# A nanobody against a PilM-like protein: design review

The starting design is a 113-residue nanobody (VHH), modelled with its three CDR loops and part of its framework against a type IV pilus assembly PilM-like protein from Pasteurellaceae. All structures and binding changes here are a computational model's predictions, not observations.

Target sequence, possibly one domain of the protein: MKKTNVVMPIGIWLRDNKVEAVWLEKPQWARNKPQINPAPEAHSATLPLMPQVNLPQRIMREMTVPIKPQRTNLLFISAILPNFVWERSIVVPQKLSDQECAQQCQHLLASELPVSLDKVWFDYHATPLKQGTLIEMSAVLIEHAKAHMEKFMPFKIHVLDSVSHALSRAFNHIKSDLPNDVLYLYADDDYCIAFQQKGYDFNILQNSGTDLTALFEQYCSRFDTKPENVCAYVRHDSEKHQQEFAQRGWIHCQTDLPMIALGLALWNVHA

Starting nanobody: DVQLVESGGGLVQPGGSLRLSCAASESNFSFDVLAWYRQGPGEQRELVAVIENDGKTIYADSVKGRFTISRDNAKNMVYLLMSNLRPEDTAVYYCNRLFEPPWGQGTQVTVSS

Numbering is sequential along each chain and follows no antibody scheme.

In CDR1, Phe31 makes a backbone hydrogen bond to target Asn83 and rests against target Asp190, Tyr191, Asn207 and Ser208, while Val33 lies on target Asn83 and Phe84. In CDR2, Glu52 meets target Phe84 and His144, and Ile58 meets target Glu143 and His144. CDR3 places Leu98 and Phe99 on a hydrophobic patch around target Leu141.

Framework residues Tyr37 and Leu47 engage the target's Pro114 loop. Binder Asp61 forms a salt bridge with target Lys119, and binder Asp1 and Glu100 pair with target Arg222, which also lies near the like-charged binder Arg97.

## 1. Position 53, CDR2

Serine in place of Asn53 does essentially nothing to predicted binding relative to the starting design. The asparagine only grazes target Phe84, and the shorter serine makes no lasting contact. The amide therefore seems to contribute little. The starting design remains the running best.

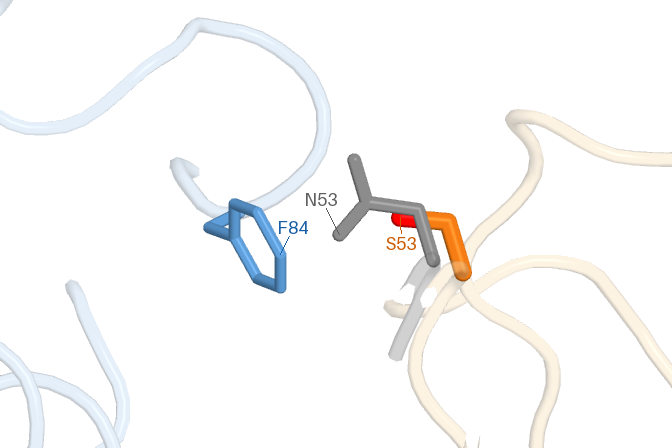
Serine in place of Asn53 beside target Phe84, with the old side chain gray, the new one orange and the target's residues blue. Throughout, dashed lines are the polar contacts of just the one model drawn; the description keeps to bonds found in a majority of the models.

## 2. Position 53, CDR2

With proline in place of Asn53, the binder is predicted to hold the target more firmly. Proline brushes target Asn83 as well as Phe84, but such light contact hardly explains the gain. Since serine changes nothing, removing the amide is unlikely to be the cause. Proline's ring restricts the backbone and may steady CDR2 in a useful shape. This design becomes the running best.

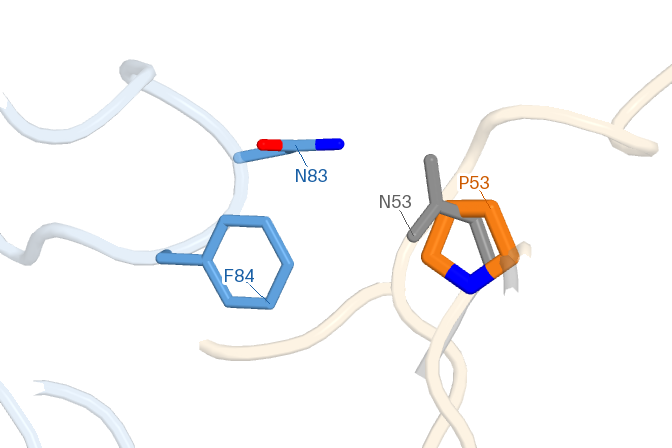
Proline in place of Asn53, with target Asn83 and Phe84.

## 3. Position 98, CDR3

Given aspartate in place of Leu98, predicted binding drops sharply. Leucine sits against target Leu141, one aliphatic side chain on another. The variant cannot be placed reliably on the target, so its contacts are unknown. A likely cause is the cost of stripping water from a carboxylate at a hydrophobic surface. Leu98 stays.

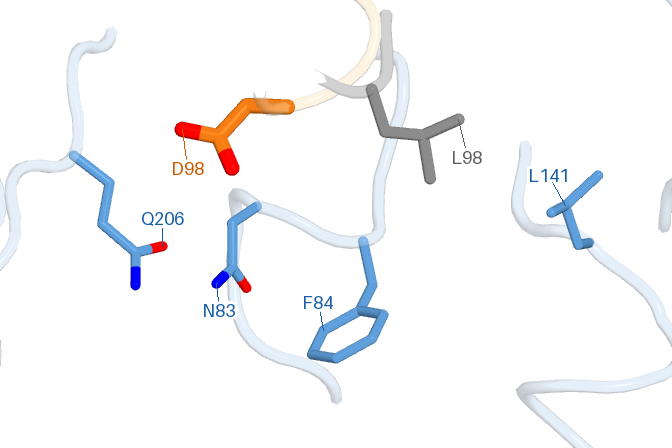
Aspartate in place of Leu98, laid onto the earlier design's pose, with target Asn83, Phe84, Leu141 and Gln206.

## 4. Position 33, CDR1

Against the running best, asparagine in place of Val33 is predicted to be far worse. Valine fits against target Asn83 and Phe84, whereas asparagine keeps only Phe84. A polar amide probably suits this spot less well than a compact hydrocarbon. Elsewhere, binder Lys56 no longer sits near target Lys151, as it does in the running best, but any relief of that repulsion fails to compensate.

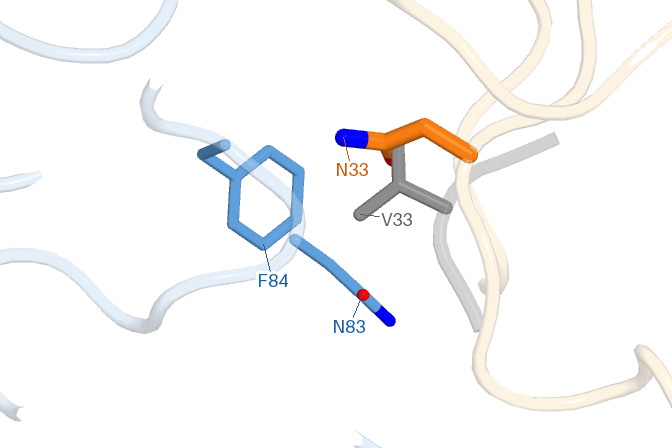
Asparagine in place of Val33, with target Asn83 and Phe84.

## 5. Position 33, CDR1

The predicted effect of leucine in place of Val33 is a large reduction in binding. Leucine also keeps target Phe84 and loses Asn83. The binder shifts on the target, and its Lys56 again leaves target Lys151. Hydrophobicity alone is evidently not enough: leucine reaches farther than valine and may not fit the space.

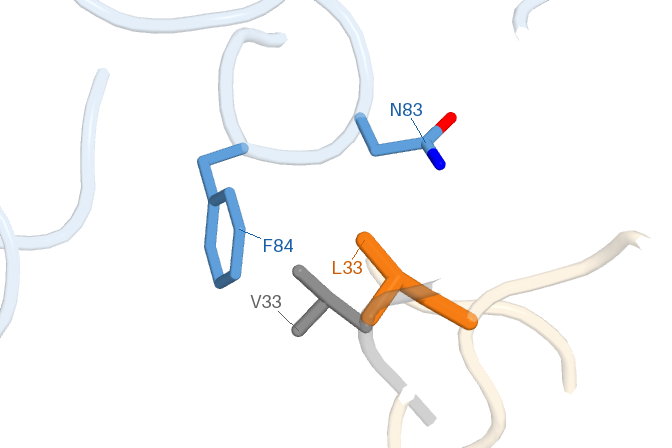
Leucine in place of Val33, with target Asn83 and Phe84.

## 6. Position 99, CDR3

With methionine in place of Phe99, the binder is expected to grip the target less firmly. In the running best, the phenyl ring contacts target Phe84, Val85, Trp86, Leu113 and Leu141. Methionine retains Trp86 and Leu141 and picks up Val140, but gives up the rest. The pose moves, and binder Lys56 parts from target Lys151. A thin, flexible chain seems to cover this broad patch less well than a ring.

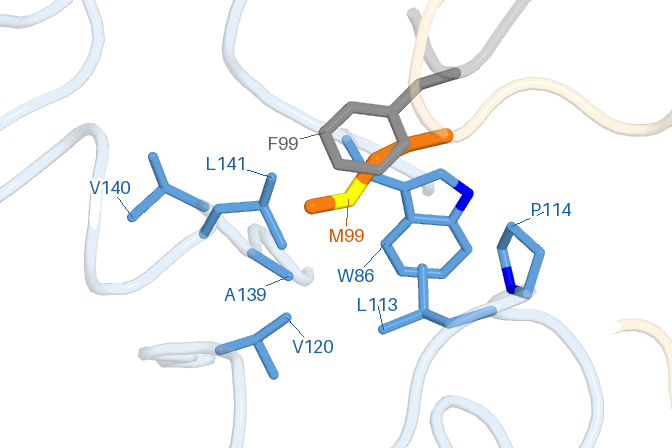
Methionine in place of Phe99, with target residues including Trp86, Leu113, Val140 and Leu141.

## 7. Position 52, CDR2

Modelled binding falls steeply with leucine in place of Glu52. Glutamate lies against target Phe84 and hydrogen-bonds to target His144. Leucine's side chain cannot form that bond, and the variant has no dependable modelled position. The polar link may help set the binder's orientation.

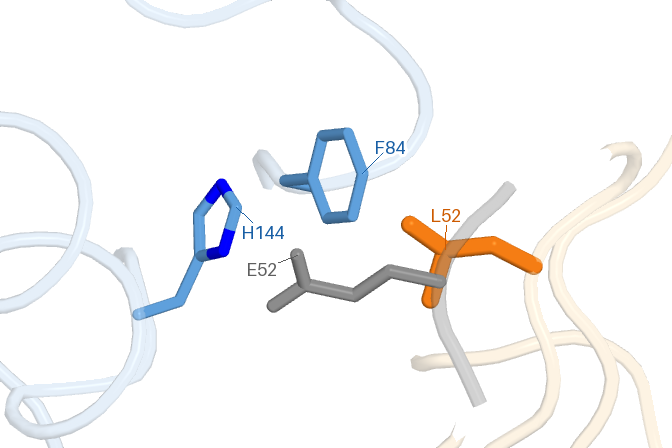
Leucine in place of Glu52, with target Phe84 and His144.

## 8. Position 58, CDR2

Tyrosine in place of Ile58 comes out worse than the running best in the prediction. Both side chains rest on target Glu143, and the only other change is that binder Lys56 again leaves target Lys151. The contacts do not explain the loss, though the larger ring may sit awkwardly against this helix.

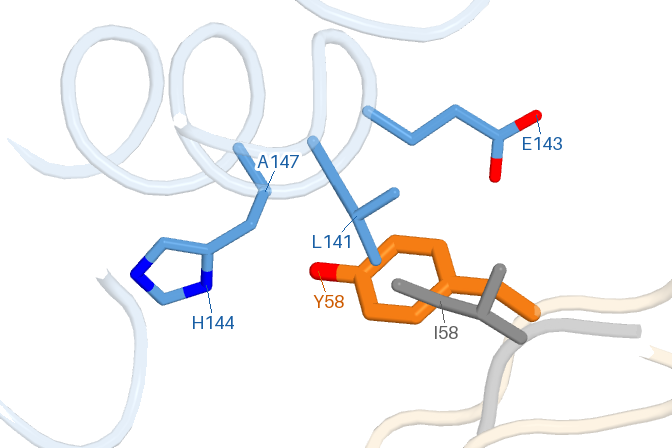
Tyrosine in place of Ile58, with target Leu141, Glu143, His144 and Ala147.

## 9. Position 33, CDR1

Arginine in place of Val33 greatly reduces predicted binding. No trustworthy placement emerges to compare with valine's fit against target Asn83 and Phe84. Arginine is both long and charged, so the result agrees with the asparagine and leucine designs in suggesting a tight, nonpolar site.

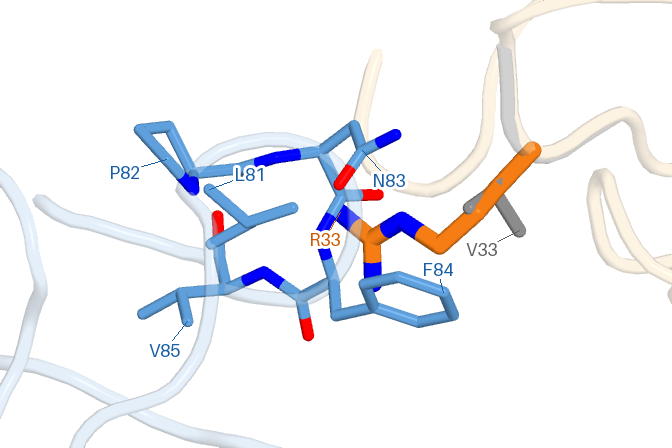
Arginine in place of Val33, laid onto the earlier design's pose, with target Leu81 through Val85.

## 10. Position 52, CDR2

With tyrosine in place of Glu52, the binder is predicted to hold the target far less firmly. As with leucine, its position on the target is uncertain. Tyrosine can form hydrogen bonds, but its bulky, neutral side chain probably cannot reproduce glutamate's arrangement against target Phe84 and His144.

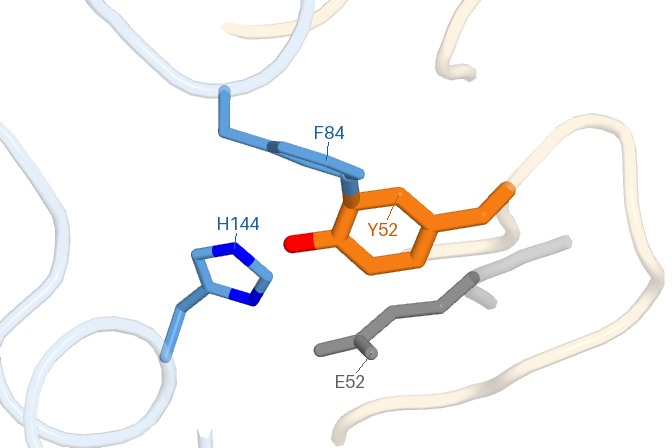
Tyrosine in place of Glu52, with target Phe84 and His144.

## 11. Position 30, CDR1

Given alanine in place of Ser30, computed binding drops. Serine makes only glancing contact with target Ser208, and alanine makes none that persists. So small a change is a thin explanation, and the hydroxyl may also help shape CDR1. The running best still carries Pro53 as its only mutation.

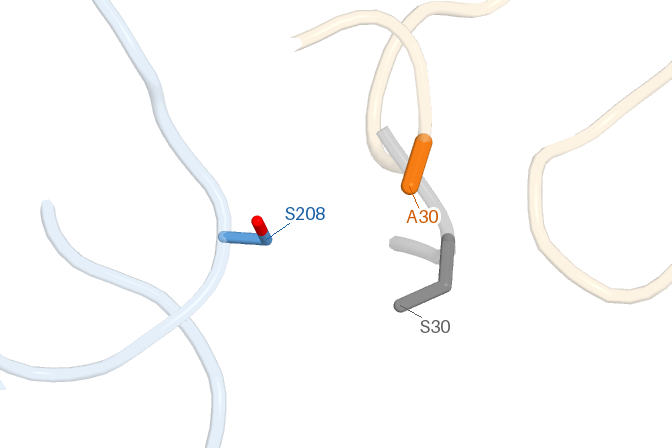
Alanine in place of Ser30, with target Ser208.

## 12. Position 33, CDR1

Compared with the running best, proline in place of Val33 is predicted to bind better. Unlike asparagine and leucine, proline keeps both target Asn83 and Phe84. Its neighbors also gain: binder Asp32 hydrogen-bonds to target Asn83, Pro53 settles onto target Phe84, and Lys56 meets target Ala147.

Proline is compact and nonpolar like valine, and its rigidity may position the loop for these contacts. Binder Lys56 also leaves target Lys151, but that happens in several weaker designs and is unlikely to explain the gain alone. Pro33 joins Pro53 in the running best.

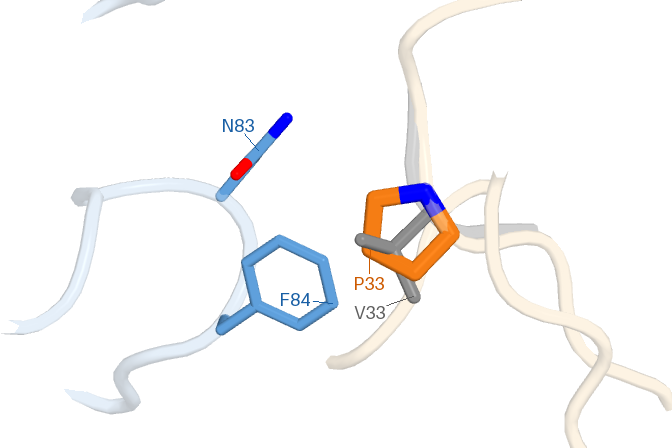
Proline in place of Val33, with target Asn83 and Phe84.

## 13. Position 31, CDR1

What isoleucine in place of Phe31 does to predicted binding is reduce it. Phenylalanine here rests on target Asp190 and Ser208, with backbone hydrogen bonds to target Asn83 and Ser208. Isoleucine keeps the Asn83 bond and lies along target Gln206, Asn207 and Ser208, but loses Asp190 and the Ser208 bond.

Binder Asp32 also loses its bond to target Asn83, and binder Arg45 replaces Leu47 in packing against target Pro114. A side chain that branches close to the backbone may disturb the seating that the flat ring supports.

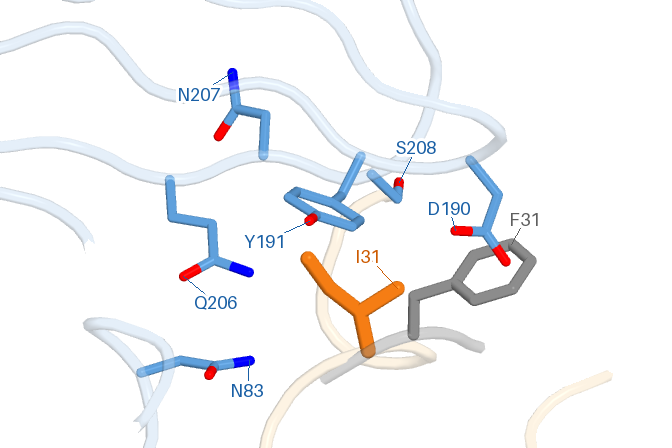
Isoleucine in place of Phe31, with target Asn83, Asp190, Tyr191, Gln206, Asn207 and Ser208.

## 14. Position 52, CDR2

With tyrosine in place of Glu52, now alongside both prolines, the predicted hold on the target is again far weaker. This time the contacts can be read. Tyrosine lies against target Phe84 and His144, as glutamate does, but the hydrogen bond to His144 is gone. Binder Leu47 also stops packing on target Pro114. Together with the earlier designs at this position, this suggests that packing cannot replace the carboxylate's bond.

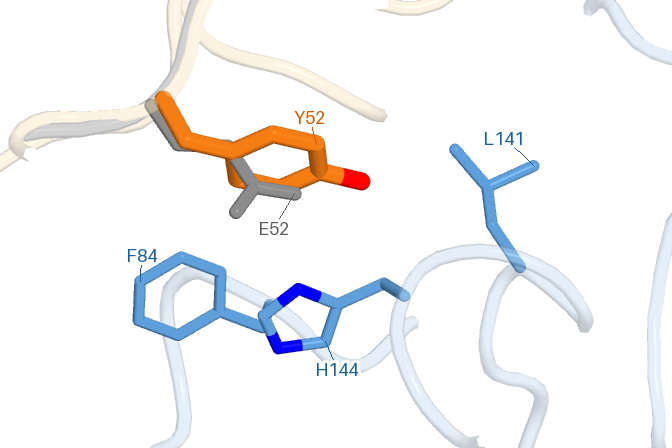
Tyrosine in place of Glu52, with target Phe84, Leu141 and His144.

## 15. Position 99, CDR3

Predicted binding rises with tryptophan in place of Phe99. Tryptophan keeps target Val85, Trp86, Leu113 and Leu141, reaches Pro114, and exchanges packing on target Phe84 for a hydrogen bond to its backbone. Elsewhere, binder Phe31 gains target Leu81, and binder Lys64 forms a salt bridge with target Glu143.

Read beside the methionine result, this suggests that the patch rewards a broad aromatic surface, with the indole NH offering a donor that phenylalanine lacks. Trp99 is carried forward.

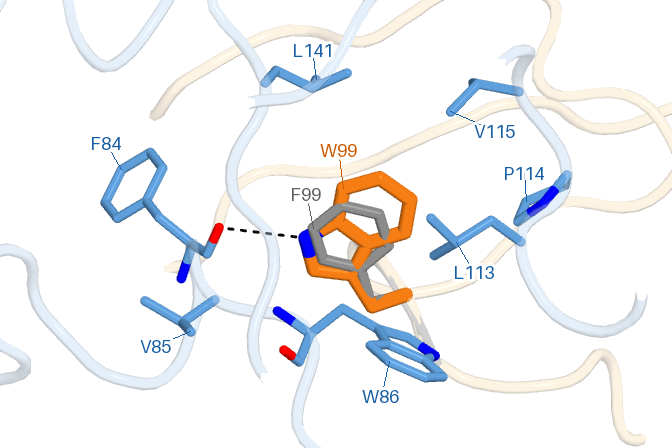
Tryptophan in place of Phe99, with target residues including Phe84, Val85, Trp86, Leu113, Pro114 and Leu141.

## The final design

The best design overall combines Pro33, Pro53 and Trp99. It is predicted to bind far better than the start, and its interface is modelled with confidence.

Final nanobody: DVQLVESGGGLVQPGGSLRLSCAASESNFSFDPLAWYRQGPGEQRELVAVIEPDGKTIYADSVKGRFTISRDNAKNMVYLLMSNLRPEDTAVYYCNRLWEPPWGQGTQVTVSS

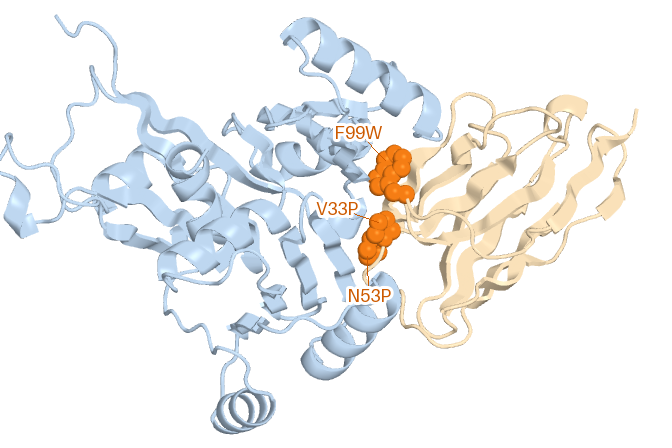
The whole final complex, with the target pale blue, the binder pale orange and the side chains that differ from the start as orange spheres.

## What this target wants from a binder

The predictions favor hydrophobic cover for the target patch formed by Val85, Trp86, Leu113, Pro114 and Leu141. That means leucine at binder position 98 and a large aromatic at 99, preferably tryptophan, which also bonds to the target backbone.

Around target Asn83 and Phe84, they favor compact, rigid residues, with proline at binder positions 33 and 53. They also favor keeping binder Glu52 for its bond to target His144, along with Ser30, Phe31 and Ile58. The framework's contacts with the target's Pro114 loop and the salt bridges to target Lys119, Glu143 and Arg222 support the modelled interface, though no mutation tests them directly.

The predictions argue against long or polar side chains at binder position 33, an acid at 98, a nonaromatic chain at 31 or 99, and trading the hydrogen bond at 52 for bulk.